The target is a TerD domain-containing protein.

Target sequence: MSVNLQKGQKISLDKEAGGGLSRVTMGLGWDAIKSKGFFGFGGGKSEAVDLDASVVMFDESNRPMDVVWFRQLKSRDGSISHSGDNRTGAGDGDDEQISVDLNAVPANVKALVFTVNSFTGQNFSTVENAYCRLINAANQQEVARFNLSVTGSHSAQIMAKLYRHNGEWKMHAIGENGTGRTFDDLMPQITVHL

Starting nanobody binder, numbered sequentially along the chain: QVQLVESGGGSVQAGGSLRLSCAASGNTSNIYVMGWFRQGPGKEREGVASIFKNSGITYYTDSVKGRFTISQDNAKNTIYLQMNSLKPEDTAMYFCAGEDVEKPTYSRGFHFHYWGRGTQVTVSS

This is the structural model for those sequences.
């Protein structure tokens, strides 16, 4: 049974998955907004929106170590991979996925911060039904879901953090809107949550 | 308008060291990643190292890992390449490059928009 996360909520991944969690997938999904002005006439044409998911890896001293994003689909240590799939918002399911082998993440990595942004500069006014979710890769069951608040003036969001605490992995639903075209533009906001 | 100016090139014997600098001037506020490229005789230009402005995350091509170190001084808008244990195959023209976040290009590779004129590095046997 999936946990519906509220902004600011923190959960233990092992407890919510029933123990033994080793491989997870963070899925990002959204729909393109069709024109919603005058329905039925002059509207209804969707704009293509291409959002990019990233994850930044941080060490115990909160220093960035590596990033997985559309220009680097695998972490250098091999523990994290980006699917690169993008279904252009036309169907169901995740539009992008980032897979994490929690047991392979180096011991000195304390946090993984997941962000989304539009590299082309589009804002969230053209996006609806945005979410991130965490999937147990062993059985494909959704462990947690965080429905993102769509605020049309922003082009990026710091979605969630996976982090080590007292020997276990936890998830923090952040949901903080931002502006920027890459994960690197968001670094000042990201570091507030470390 | 952005200008990138490399310095620190020269001739050195194998096993030696050089430190390259690249100073950026002009409207540099949108440059989010800078890097070093090189072009050897009869070869295509290849990436050597890069560094992100805010995160400081670095990347290196395999042939220079452990020998070369990229660093930055953001107060001076300058990046450096410390090159140790130089080999004759490191002989190349070295170029500084930068990518501007405001020039939207959606692709898997970096599309560096600004380039310096290069500085020659020659490593003799």
């Amino acid at each position: 049974m999936s946990v519906n996360l509220q902004k600011g909520q923190k959960i233990s991944l092992d407890k919510e998955a029933g123990g033994g969690l080793s491989r997870v997938t963070m899925g990002l999904g959204w729909d393109a907004i069709k024109s919603k002005g005058f329905f039925g006439f002059g509207g209804g044409k969707s704009e293509a929106v291409d959002l990019d998911a990233s994850v930044v890896m941080f060490d115990e001293s909160n220093r960035p170590m590596d990033v997985v994003w559309f220009r680097q689909l695998k972490s250098r240590d091999g523990s994290i991979s980006h699917s690169g799939d993008n279904r252009t918002g036309a169907g169901d399911g995740d539009d992008e996925q980032i897979s994490v082998d929690l047991n392979a993440v180096p011991a000195n990595v304390k946090a993984l911060v997941f962000t989304v942004n539009s590299f082309t500069g589009q804002n969230f006014s053209t996006v609806e039904n945005a979410y991130c979710r965490l999937i147990n890769a062993a059985n494909q069951q959704e462990v947690a879901r965080f429905n993102l608040s769509v605020t049309g003036s922003h082009s990026a969001q710091i979605m969630a953090k996976l982090y080590r605490h007292n020997g276990e992995w936890k998830m923090h639903a952040i949901g903080e809107n931002g502006t920027g075209r890459t994960f690197d533009d968001l670094m000042p906001q990201i570091t507030v949550h470390l | 308008q952005v200008q990138l100016v490399e310095s620190g090139g020269g001739s050195v014997q194998a096993g030696g060291s050089l430190r390259l600098s690249c100073a950026a001037s002009g409207n540099t506020s949108n440059i989010y990643v800078m890097g070093w490229f090189r072009q050897g005789p009869g070869k295509e230009r290849e990436g050597v190292a890069s560094i992100f402005k805010n995160s400081g995350i670095t990347y290196y091509t395999d042939s220079v890992k452990g020998r070369f170190t990229i660093s930055q001084d953001n107060a001076k808008n300058t990046i450096y390449l410390q090159m140790n244990s130089l080999k004759p195959e490191d002989t190349a023209m070295y170029f500084c490059a930068g990518e501007d976040v405001e020039k939207p290009t959606y692709s898997r590779g970096f599309h560096f928009h600004y380039w310096g004129r290069g500085t020659q590095v020659t490593v003799s046997s």

All structures and binding outcomes here are predictions from computed models, not measurements.

## Candidate 1: Phe52His

Phe52, in the binder's CDR2 loop, rests against the target's Trp69, Phe183 and Asp184. With histidine in its place, the prediction is a loss in affinity, and the starting design remains the baseline.

His52 still meets Trp69 and Phe183 but no longer Asp184, and the binder's Tyr32 loses touch with the target's Thr182. A smaller, more polar ring is probably a poorer partner for this aromatic patch.

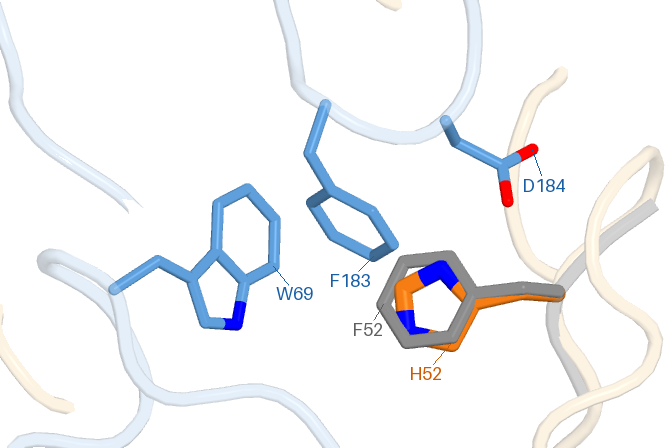
Phe52His beside target Trp69, Phe183 and Asp184, with the old side chain in gray, the new one in orange and target residues in blue. Here and below, any dashes link polar atoms that lie close in one sampled model; the description keeps to bonds found in a majority of the models.

## Candidate 2: Ser55Leu

Ser55, also in CDR2, lies against the target's Pro64 and Met187 and hydrogen-bonds to Asp184 through both backbone and side chain. The Ser55Leu variant is predicted to bind about as well as the baseline and is not kept.

Leucine gives up the side-chain hydrogen bond, retains the backbone one, and adds packing against Phe183 and Asp184. Other contacts shift too, including the loss of the bond from binder Tyr32 to target Arg71. The added nonpolar contact may roughly repay the lost polar interactions.

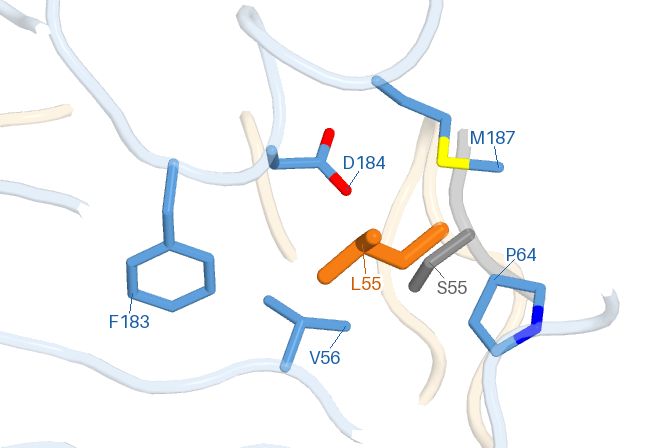
Ser55Leu with target Pro64, Phe183, Asp184 and Met187.

## Candidate 3: Ile57Val

Ile57 of CDR2 lies along the target's Pro64, Met65, Asp66 and Val67, where a loop runs into a strand. If it becomes valine, the complex is expected to form far less readily, so the baseline stands.

Val57 reaches only Pro64. Hydrogen bonds from binder Tyr32 to target Arg71 and from binder Tyr59 to target Gln72 also disappear. Valine is just one carbon smaller, but that carbon apparently lets isoleucine reach the strand and may help seat the surrounding interface.

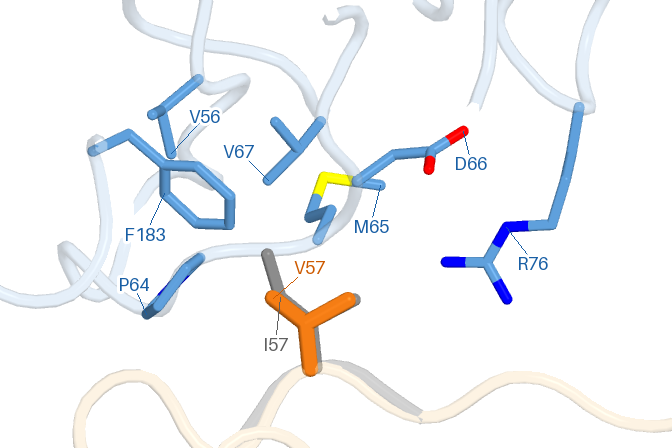
Ile57Val with target Pro64, Met65, Asp66 and Val67.

## Candidate 4: Ser107Thr

Ser107, in the binder's CDR3 loop, only grazes the target's Phe70 and Arg71. Changing it to threonine seems to do little for predicted binding, and serine stays.

Thr107 is just as marginally involved. Its extra methyl group probably finds no target surface to cover.

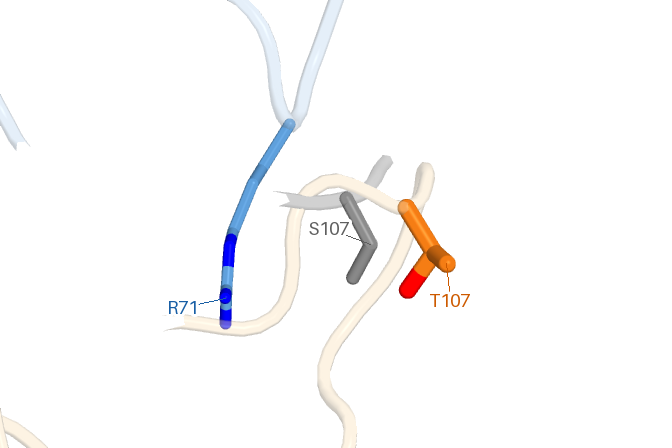
Ser107Thr near target Arg71.

## Candidate 5: Phe52Ile

This mutation replaces the CDR2 phenylalanine that sits against target Trp69, Phe183 and Asp184 with a branched aliphatic residue. Against the baseline, Phe52Ile roughly ties on predicted affinity and is not adopted.

Isoleucine keeps the same partners, although binder Tyr59 loses its hydrogen bonds to target Asp66 and Gln72. Set beside the histidine result, this suggests that position 52 depends on nonpolar bulk more than on an aromatic ring.

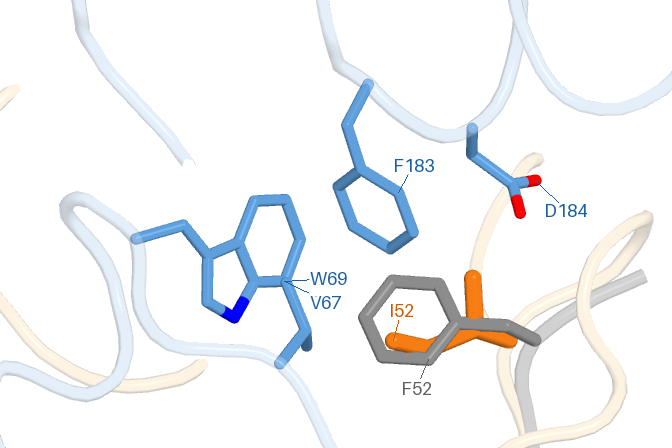
Phe52Ile with target Val67, Trp69, Phe183 and Asp184.

## Candidate 6: Thr105Val

Thr105 in CDR3 forms a backbone hydrogen bond to the target's Arg71. For Thr105Val, the models point to no real difference in affinity, and the baseline is unchanged.

Valine keeps that bond, as a residue of similar shape well might when the contact runs through the main chain. Nearby, binder Gly109 loses its backbone bond to Arg71 and binder Phe110 its contact with target Trp69, at no evident cost.

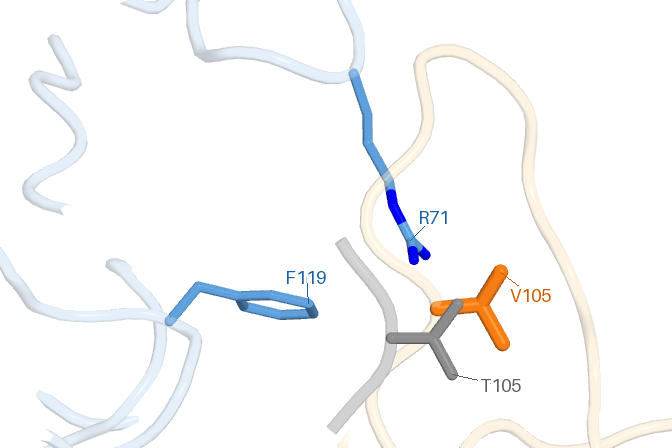
Thr105Val with target Arg71 and Phe119.

## Candidate 7: His113Asp

His113, late in CDR3, has no lasting contact with the target. The His113Asp variant is computed to be about as good a binder as the baseline and is set aside.

Aspartate makes no steady contact either, and the backbone bond from binder Gly109 to target Arg71 is lost. The new charge is presumably too far from the target to matter.

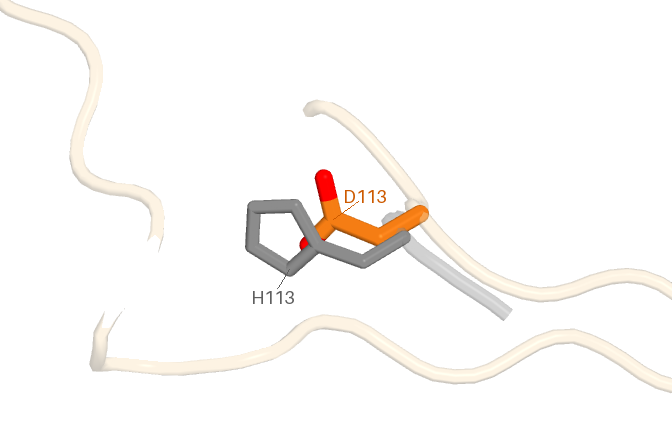
His113Asp, with no target residue close enough to be drawn.

## Candidate 8: Ser55His

Histidine replaces the CDR2 serine that bonds to target Asp184 and touches Pro64 and Met187. With this mutation, the complex is predicted to form far less readily, and the baseline holds.

The variant cannot be placed reliably on the target, so its contacts are unknown. Since leucine is tolerated here, size alone is an unlikely explanation. A rigid ring may fit badly between Pro64 and the helix carrying Asp184.

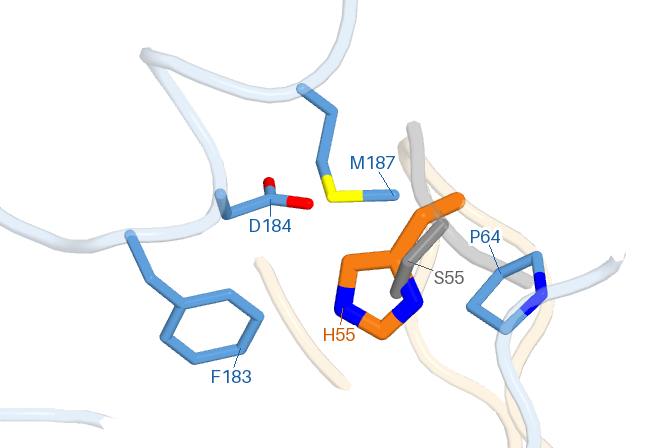
Ser55His with target Pro64, Phe183, Asp184 and Met187.

## Candidate 9: Ser55Tyr

The same serine, with its hydrogen bonds to target Asp184, now becomes tyrosine. The change seems to hurt predicted binding severely and is not carried forward.

Again the models settle on no trustworthy arrangement of the complex. Tyrosine has a hydroxyl like serine's, but holds it much farther out. Both rings tried here fare badly, which suggests a space that can accommodate a small or flexible side chain but not a stiff, flat one.

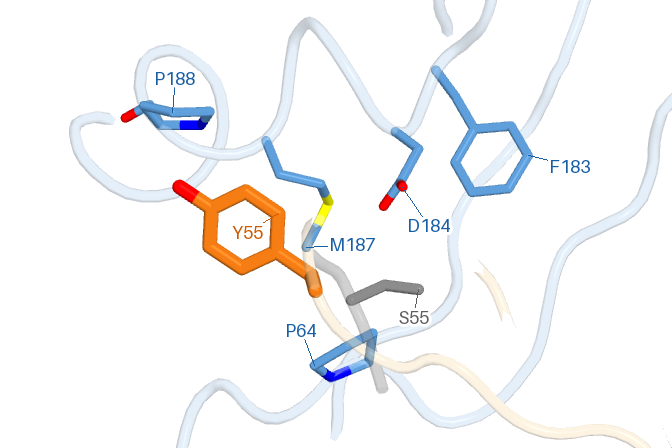
Ser55Tyr with target Pro64, Phe183, Asp184, Met187 and Pro188.

## Candidate 10: Ser107Lys

Lysine brings length and positive charge to the CDR3 position where serine brushes target Phe70 and Arg71. Against the baseline, Ser107Lys comes out level on predicted affinity, so serine is retained.

Lys107 hardly engages those residues, and no penalty from the like charge of Arg71 is apparent. Together with the threonine result, this suggests a side chain that faces mostly solvent.

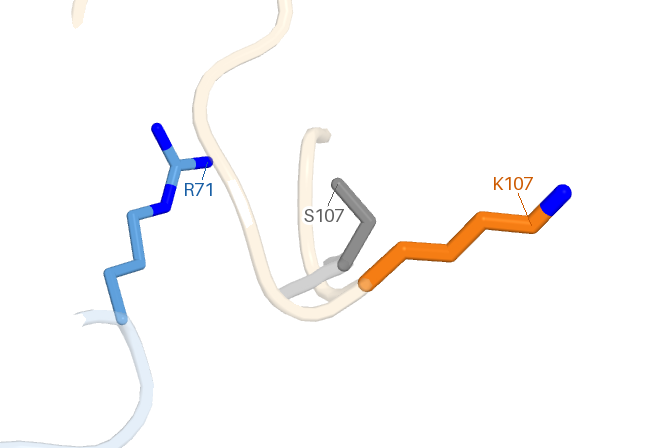
Ser107Lys near target Arg71.

## Candidate 11: Tyr106Arg

Tyr106 in CDR3 hydrogen-bonds to the target's Asp50 and Asp52 and lies against Phe70 and Phe119. For Tyr106Arg, the prediction is a gain in affinity, and this candidate becomes the baseline.

Arginine forms salt bridges with both aspartates and stays against Phe119. The Phe70 contact goes, as do the hydrogen bonds from binder Tyr59 to target Asp66 and from binder Gly109 to target Arg71. A positive guanidinium group probably suits the clustered carboxylates well enough, compared with a neutral hydroxyl, to outweigh these losses.

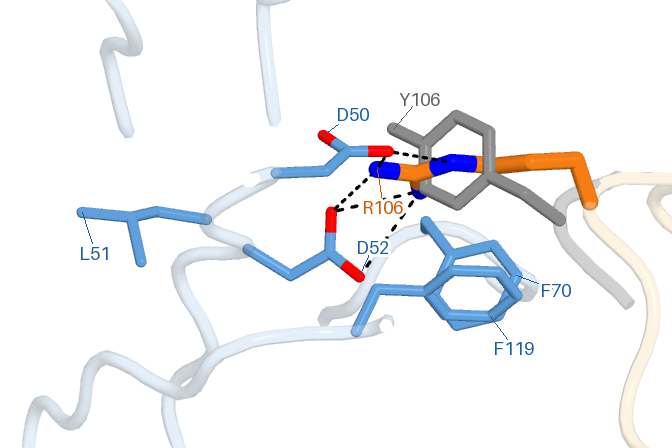
Tyr106Arg with target Asp50, Asp52, Phe70 and Phe119.

## Candidate 12: Asn54Leu

Asn54 in CDR2 touches the target's Asp184 and Met187, and hydrogen-bonds to Asp184 through its own backbone and through its side chain. The Asn54Leu variant is predicted to bind about as well as the Arg106 baseline and is not kept.

Leucine preserves the backbone bond, loses the side-chain one, and extends its packing to Asp185. Binder Tyr59 also regains its bond to target Asp66. As with Ser55Leu, extra contact along the helix may offset a lost hydrogen bond.

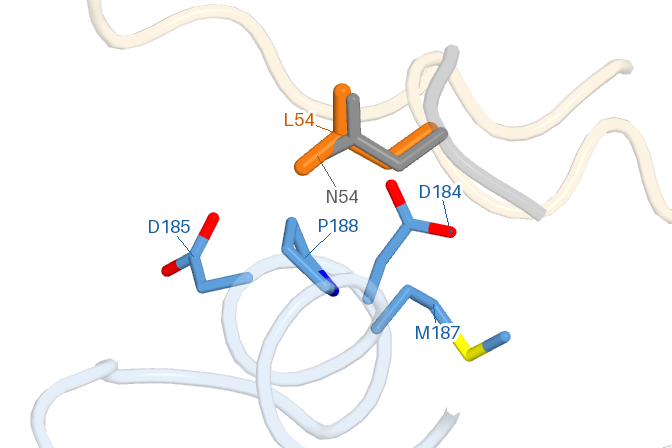
Asn54Leu with target Asp184, Asp185, Met187 and Pro188.

## Candidate 13: Thr105Val

Thr105, bonded through its backbone to target Arg71, is again changed to valine, this time next to Arg106. The complex is expected to form about as readily as before, and threonine stays.

The backbone bond persists and no other contact changes. In both settings, the threonine hydroxyl appears dispensable.

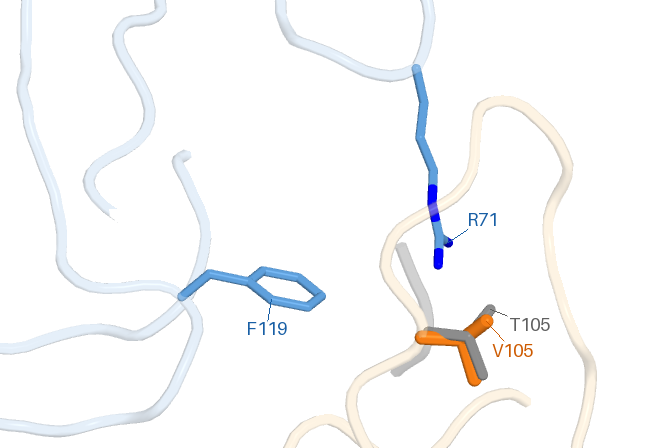
Thr105Val with target Arg71 and Phe119.

## Candidate 14: Pro104Leu

Pro104 in CDR3 rests against the target's Phe119. Replacing it with leucine seems to help predicted binding greatly, and the design with both Leu104 and Arg106 becomes the baseline.

Leucine has the same partner, so the contacts alone do not explain the size of the gain. Its longer side chain may cover the Phe119 ring better, or removing proline's backbone constraint may let the loop settle more favorably.

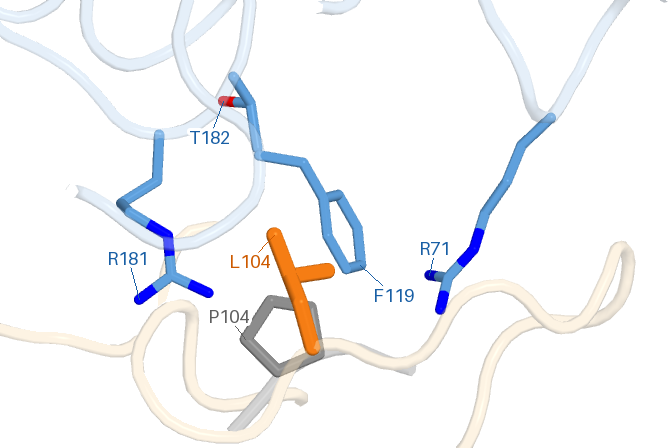
Pro104Leu with target Arg71, Phe119, Arg181 and Thr182.

## Candidate 15: Arg106Tyr

Arg106, which forms salt bridges with target Asp50 and Asp52 and touches Phe119, is returned to tyrosine with Leu104 in place. Against the baseline, this variant loses on predicted affinity, so arginine stays.

Tyrosine lies against Phe70 and Phe119 but here bonds to neither aspartate. Arginine is thus preferred with either proline or leucine at position 104, which supports charge pairing as the reason.

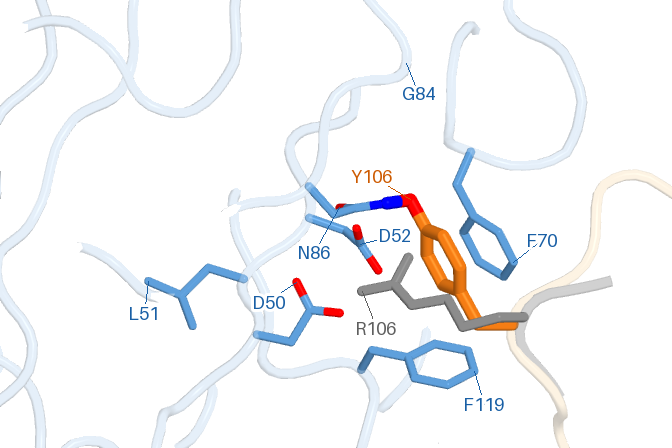
Arg106Tyr with target Asp50, Asp52, Phe70 and Phe119.

## What the target asks of a binder

The best design carries Pro104Leu and Tyr106Arg. It is predicted to bind far better than the starting nanobody, with a confidently modelled interface.

Final sequence: QVQLVESGGGSVQAGGSLRLSCAASGNTSNIYVMGWFRQGPGKEREGVASIFKNSGITYYTDSVKGRFTISQDNAKNTIYLQMNSLKPEDTAMYFCAGEDVEKLTRSRGFHFHYWGRGTQVTVSS

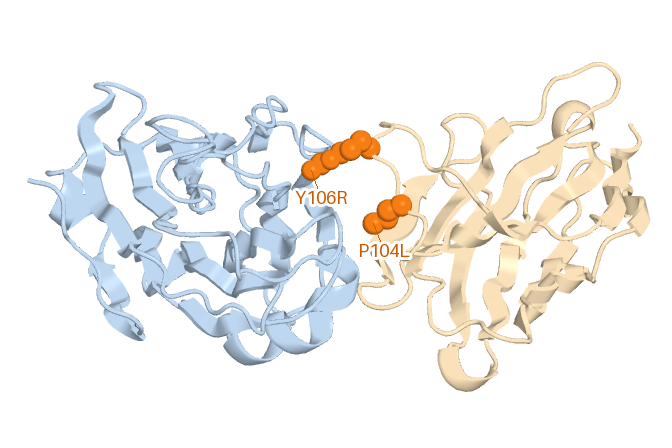
The whole final complex, with the target in pale blue, the binder in pale orange and the side chains that differ from the start as orange spheres.

In CDR3, the predictions favor arginine at 106 to pair with target Asp50 and Asp52, and leucine at 104 against Phe119. Positions 105 and 107 bond to target Arg71 through their backbones in the final model and, like the distant 113, are indifferent to the substitutions tried.

In CDR2, they favor isoleucine at 57 along the target's Pro64 to Val67 stretch, and a bulky nonpolar residue, phenylalanine or isoleucine, at 52 against Trp69 and Phe183. Positions 54 and 55 hold Asp184 through backbone bonds, and each accepts its original polar residue or leucine.

Other modelled contacts are untested by mutation, including the salt bridges from binder Glu99 and Glu102 to target Arg71 and Arg181, and the contacts of binder Tyr32, Tyr59 and Phe110. The predictions argue against histidine at 52, a return to tyrosine at 106 and, most strongly, valine at 57, histidine or tyrosine at 55, and keeping proline at 104.